# Editing a nanobody against a BrnT family toxin

Target, a bacterial BrnT family toxin: MEIEWDEIKRFANLRKHGYDLAEAGMVFETPYLIDLDLRRDYGEDRWIVLGYLKGDLIVLVYTDRGEKARIISLRKATLKERRIYEKRITYRL

Starting nanobody binder, numbered sequentially along its chain: QVQLQESGGGLVQAGGSLRLSCAASGNIFDAAGMGWYRQAPGKERELVAGINTFTPPDYADSVKGRFTISRDNAKNTVYLQMNSLKPEDTAVYYCAVIRYLRSRLGRKIAYWGQGTQVTVSS

All structures and binding effects described here are computed predictions, not measurements.

## 1. Phe54Asn + Tyr100Leu

The starting design is the first parent, the best design so far. Its Phe54, in CDR2, nestles among target Leu33, Ile34, Asp35, Ile48, Val49, Leu50 and Ile84, while its Tyr100, in CDR3, rests on target Ile34 and Trp47. Is Phe54Asn + Tyr100Leu tolerated without loss of affinity?

No, predicted affinity falls sharply, and no reliable binding pose emerges. Removing both rings probably costs hydrophobic packing, but neither edit can be singled out.

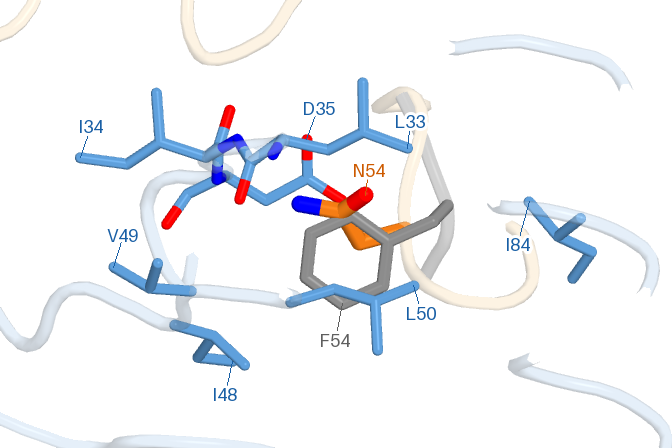
Phe54Asn (old side chain gray, new orange) is shown with target residues in blue, including Leu33, Ile48, Leu50 and Ile84. Each close-up shows one of several predicted models, with close polar atoms joined by dashes; the discussion ignores those that don't recur across predictions.

## 2. Ala32Gln + Leu105Tyr

Binder Ala32, in CDR1, touches target Asp35 and hydrogen-bonds backbone to backbone with target Leu36. Binder Leu105, in CDR3, meets target Met1 and Phe28. Is binding better after Ala32Gln + Leu105Tyr, or not?

It is predicted to be much worse, and the binder's placement becomes uncertain. Either larger side chain might crowd the interface.

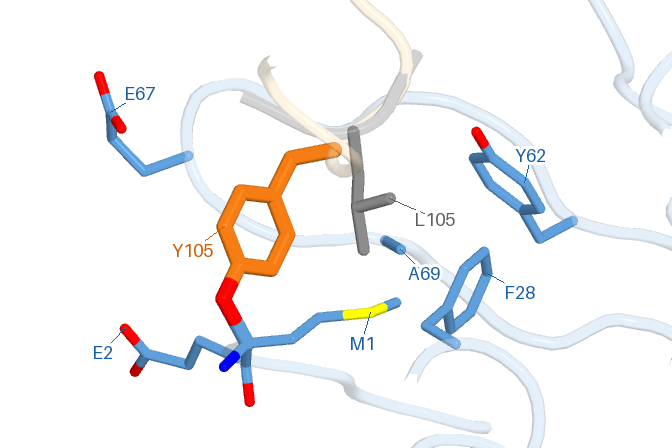
Leu105Tyr is shown with target residues including Met1, Phe28, Tyr62 and Ala69.

## 3. Met34Val

Binder Met34, in CDR1, only grazes target Leu38. How would you characterise the impact of Met34Val on the bound state?

The modelled bound state is strongly destabilised. Valine still grazes Leu38, the backbone of binder Tyr59 gains a hydrogen bond to target Arg39, and binder Ala32 stops packing against target Asp35. These small shifts do not explain so large a loss.

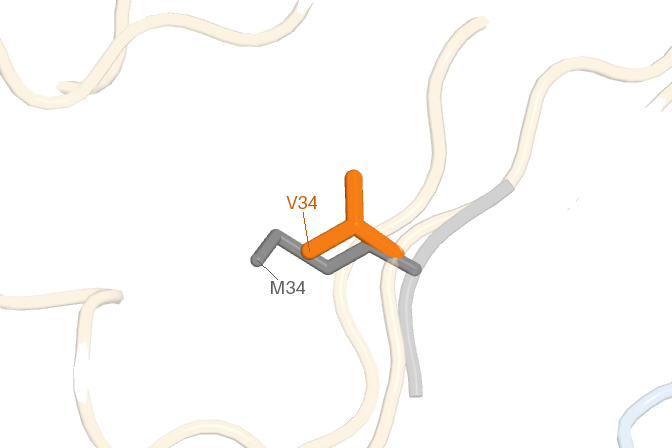
Met34Val is shown with no target residue close enough to draw.

## 4. Tyr100Gln

Binder Tyr100 lies against Ile34 and Trp47 on the target's strands. Would the Tyr100Gln variant bind less well than the parent?

Yes, it is expected to bind far less well, and it has no dependable pose. A flexible, polar glutamine is probably a poor substitute for a ring on this hydrophobic surface.

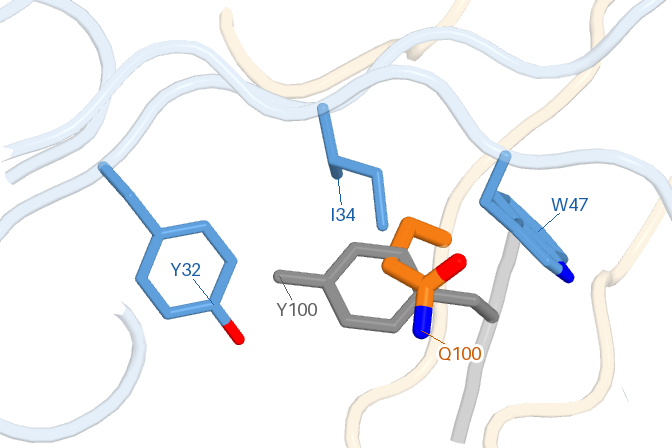
Tyr100Gln is shown with target Tyr32, Ile34 and Trp47.

## 5. Ala32Trp

Binder Ala32 sits against target Asp35, its backbone paired with that of target Leu36. How does the Ala32Trp variant stack up against the parent on binding?

It is predicted to fall far behind, with no convincing placement on the target. Backbone pairing requires a close approach, which probably leaves no room for tryptophan.

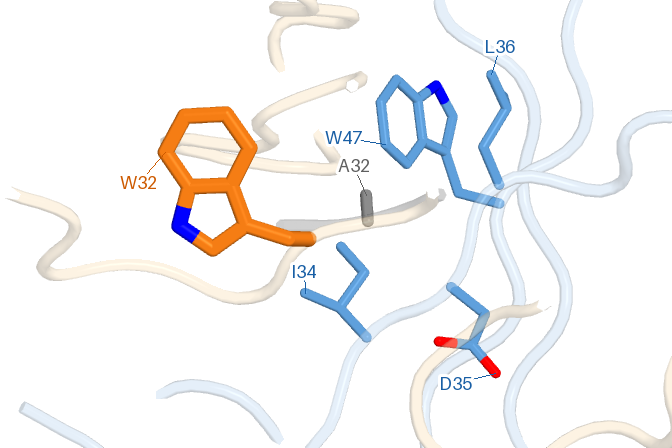
Ala32Trp is shown with target Ile34, Asp35, Leu36 and Trp47.

## 6. Phe29Asp + Ile109Thr

Binder Phe29, in CDR1, leans on target Tyr91 and Arg92, while binder Ile109, in CDR3, makes no lasting target contact. Suppose Phe29Asp + Ile109Thr were introduced. What would happen to binding?

It is predicted to improve, and this variant becomes the parent. The backbone of binder Asp29 hydrogen-bonds to target Arg88, while that of binder Thr53 stops doing so. A negative charge may suit this arginine-bearing stretch, though the gain cannot be assigned to either edit alone.

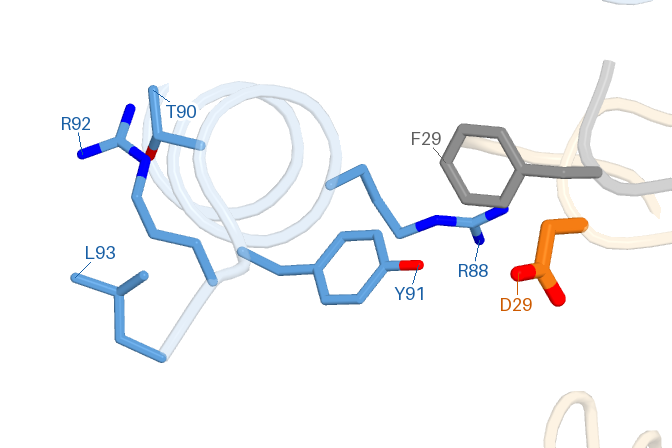
Phe29Asp is shown with target residues including Arg88, Tyr91 and Arg92.

## 7. Met34Val

In the new parent, binder Met34 still just brushes target Leu38. Is Met34Val tolerated here without loss of affinity?

Yes, and predicted affinity even improves, so the edit joins the parent. Valine's own contact remains marginal, but binder Asp29 gains a salt bridge to target Arg88, and binder Thr53 leaves target Leu33. Valine may subtly reposition CDR1 in a way that pays off only with the previous edits present, which could explain the contrast with trial 3.

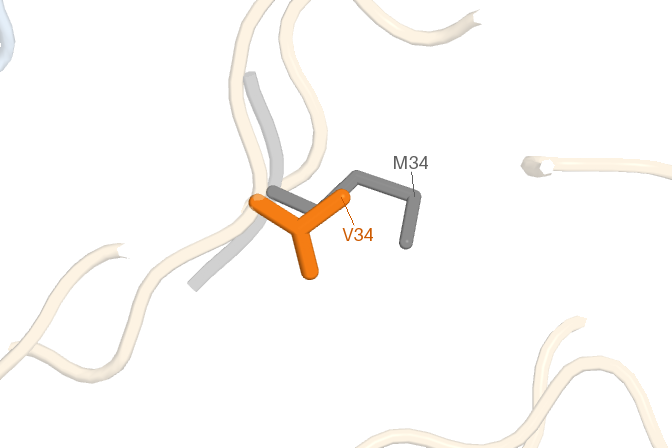
Met34Val is shown without target residues, as none is near enough.

## 8. Thr53Asp

Binder Thr53, in CDR2, hydrogen-bonds to target Asp35 through both backbone and side chain, and touches target Arg88. Is binding better after Thr53Asp, or not?

Predicted binding is worse, so the parent stays. Aspartate forms salt bridges with target Arg88 and Arg92, but loses the side-chain bond to Asp35 and puts a like charge beside it. Those costs appear to outweigh the new bridges.

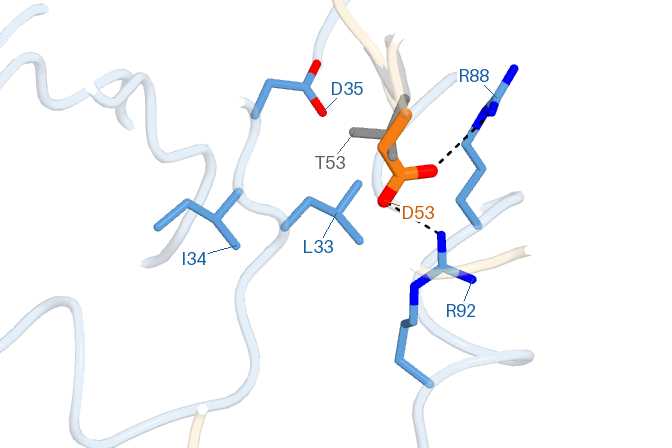
Thr53Asp is shown with target residues including Asp35, Arg88 and Arg92.

## 9. Phe54Pro

Binder Phe54 fills a hydrophobic patch formed by the target's strands and helical Ile84, and its backbone hydrogen-bonds to target Asp35. What impact does Phe54Pro have on the bound state?

The computed bound state is greatly destabilised, leaving no trustworthy pose. Proline lacks both the aromatic ring and a backbone NH, so it probably sacrifices packing and hydrogen bonding together.

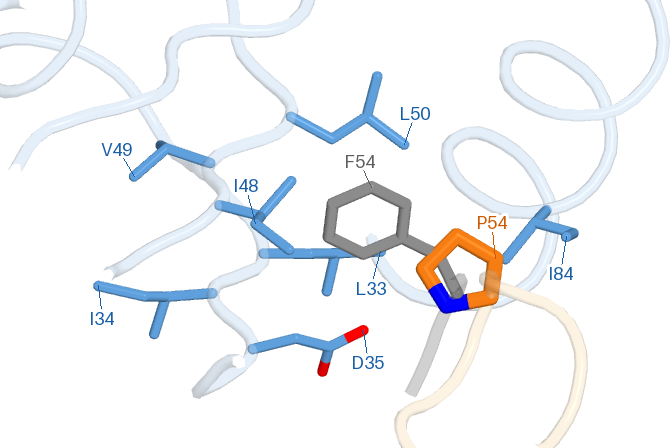
Phe54Pro is shown with target residues including Leu33, Asp35, Ile48 and Ile84.

## 10. Thr55Tyr + Lys108Arg

Binder Thr55, in CDR2, hydrogen-bonds to target Asp35 and touches target Ile48. Binder Lys108, in CDR3, forms a salt bridge with target Asp45 and lies along target Trp47. Would the Thr55Tyr + Lys108Arg variant bind less well than the parent?

Yes, far less well in the prediction. Arginine keeps the bridge, whereas tyrosine retains only the Ile48 contact. Salt bridges from binder Asp29 and Asp58 to target Arg88 and Arg39, respectively, also disappear. Losing threonine's bonds to Asp35 is a plausible cause, but the edits are not tested separately.

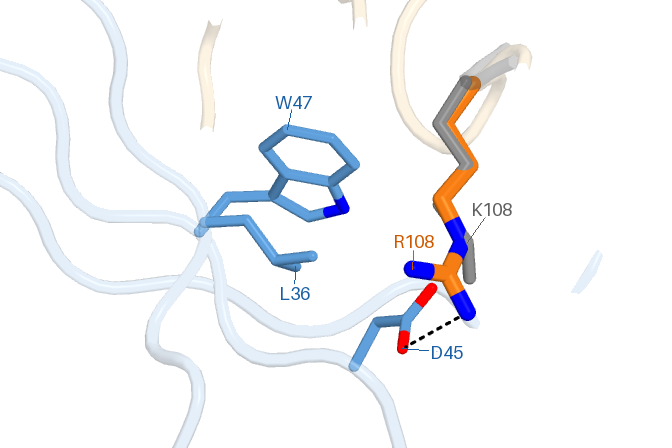
Lys108Arg is shown with target Leu36, Asp45 and Trp47.

## 11. Leu105Asn

Binder Leu105 rests against target Met1 and Phe28. How does the Leu105Asn variant stack up against the parent?

Predicted binding is roughly level, and the edit is not kept. Asparagine finds no stable target contact, and the bridge from binder Asp29 to target Arg88 lapses. The leucine's hydrophobic contacts apparently contribute little.

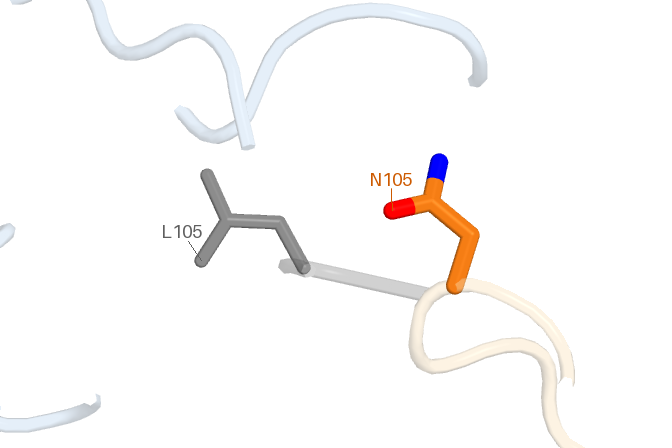
Leu105Asn is shown with no target residue within drawing range.

## 12. Asn52Tyr

Binder Asn52, in CDR2, touches target Asp35 and hydrogen-bonds to the backbone of target Leu36. Suppose Asn52Tyr were introduced. What would happen to binding?

It is predicted to improve greatly, and the variant becomes the parent. Tyrosine stays against Asp35 and reaches target Leu38, packing there and hydrogen-bonding to its backbone. Binder Lys108 also gains contact with target Leu36, although binder Asp29 loses its salt bridge and binder Phe54 leaves target Ile34. The longer side chain probably suits this target loop by offering both a hydrophobic face and a polar tip.

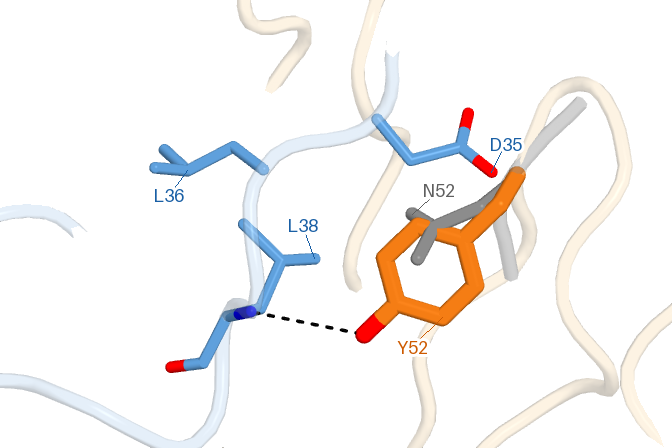
Asn52Tyr is shown with target Asp35, Leu36 and Leu38.

## 13. Phe54Leu

Binder Phe54 now contacts target Leu33, Asp35, Ile48, Val49, Leu50 and Ile84. Is Phe54Leu tolerated without loss of affinity?

No, predicted affinity drops steeply. Leucine occupies the same patch but misses Val49 and Ile84, and binder Thr53 and Thr55 lose their side-chain hydrogen bonds to target Asp35. Hydrophobicity alone seems insufficient: the ring may both fill the site and position its neighbours.

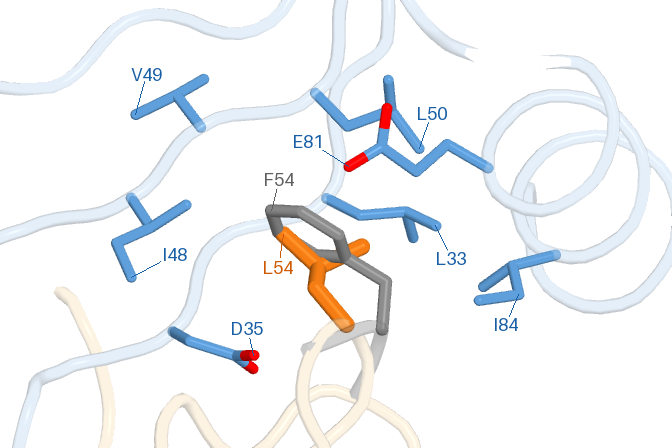
Phe54Leu is shown with target residues including Leu33, Val49, Leu50 and Ile84.

## 14. Phe54Thr

The parent retains Phe54, surrounded by nonpolar target residues such as Leu33, Ile48 and Leu50. Is binding better after Phe54Thr, or not?

It is predicted to be far worse, with no well-defined complex. Threonine is probably too short and too polar for this patch.

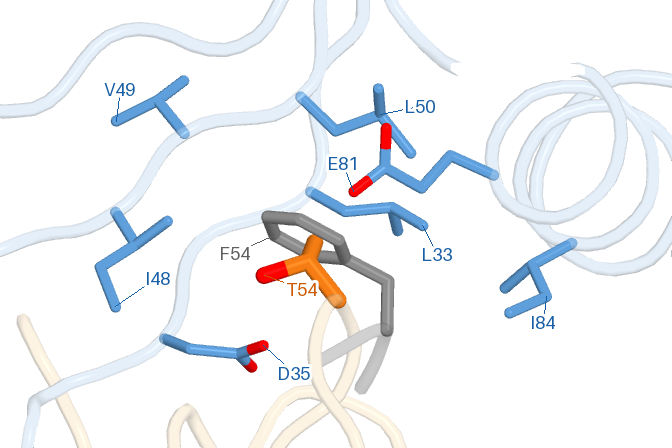
Phe54Thr is shown with target residues including Leu33, Ile48, Leu50 and Ile84.

## 15. Phe54Pro

With Tyr52 nearby in the binder, Phe54 still covers the hydrophobic patch and bonds through its backbone to target Asp35. How would you characterise the impact of Phe54Pro in this setting?

The modelled bound state is again severely destabilised, and its geometry is uncertain. Tyr52 apparently cannot compensate for the missing ring and backbone NH.

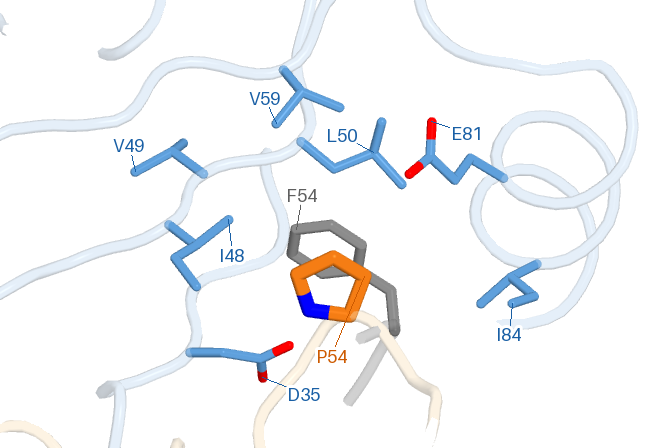
Phe54Pro is shown with target residues including Asp35, Ile48, Val49 and Leu50.

## 16. Asp58Glu + Gly106Lys

Binder Asp58, in CDR2, forms a salt bridge with target Arg39, close to the like-charged target Asp37. Binder Gly106, in CDR3, skims target Asp45, Trp47, Tyr62 and Asp64. Would the Asp58Glu + Gly106Lys variant bind less well than the parent?

No, it is expected to bind about as well, and the parent stays. Glutamate reproduces aspartate's contacts, while lysine finds no consistent partner. Binder Arg107 gains a salt bridge to target Asp64, but binder Phe54, Arg102 and Leu105 give up some contact with the target. These gains and losses may cancel.

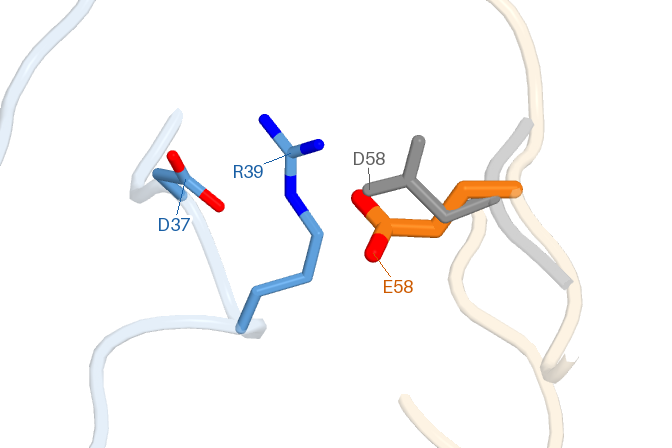
Asp58Glu is shown with target Asp37 and Arg39.

## What this target wants from a binder

The best design comes from trial 12. It carries Phe29Asp + Met34Val + Asn52Tyr + Ile109Thr, has a confidently modelled interface, and is predicted to bind far better than the starting design.

Its sequence: QVQLQESGGGLVQAGGSLRLSCAASGNIDDAAGVGWYRQAPGKERELVAGIYTFTPPDYADSVKGRFTISRDNAKNTVYLQMNSLKPEDTAVYYCAVIRYLRSRLGRKTAYWGQGTQVTVSS

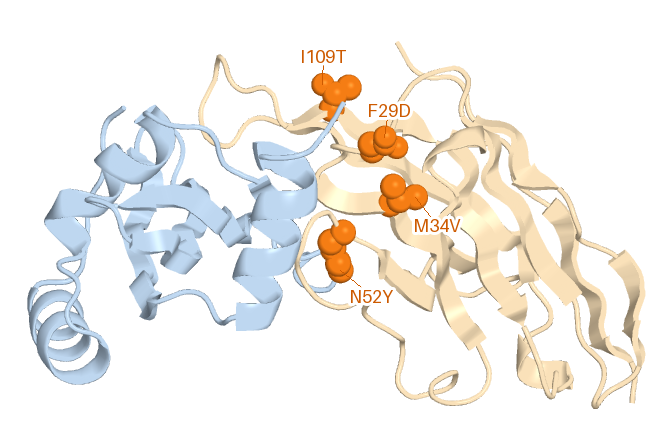
The whole final complex shows the target in pale blue, the binder in pale orange, and side chains that differ from the start as orange spheres.

The predictions favor an interface centred on the binder's CDR2. Phenylalanine at 54 fills the target's hydrophobic patch, threonines at 53 and 55 hydrogen-bond to target Asp35, and tyrosine at 52 extends the interface to target Leu38. Around this core, they favor a small binder residue at 32, where the backbones pair, and an aromatic one at 100, against target Ile34 and Trp47.

Charge pairing probably adds support, with an acidic binder residue at 58 facing target Arg39 and a basic one at 108 facing target Asp45. Binder Asp29 and Thr109 are favored as a pair, and Val34 only once they are present. Binder position 105 can trade leucine for asparagine at little predicted cost.

The predictions argue against replacing binder Phe54, even with leucine, adding bulk at 32, removing the ring at 100, or giving up the threonines' hydrogen bonds to target Asp35, even in exchange for new salt bridges.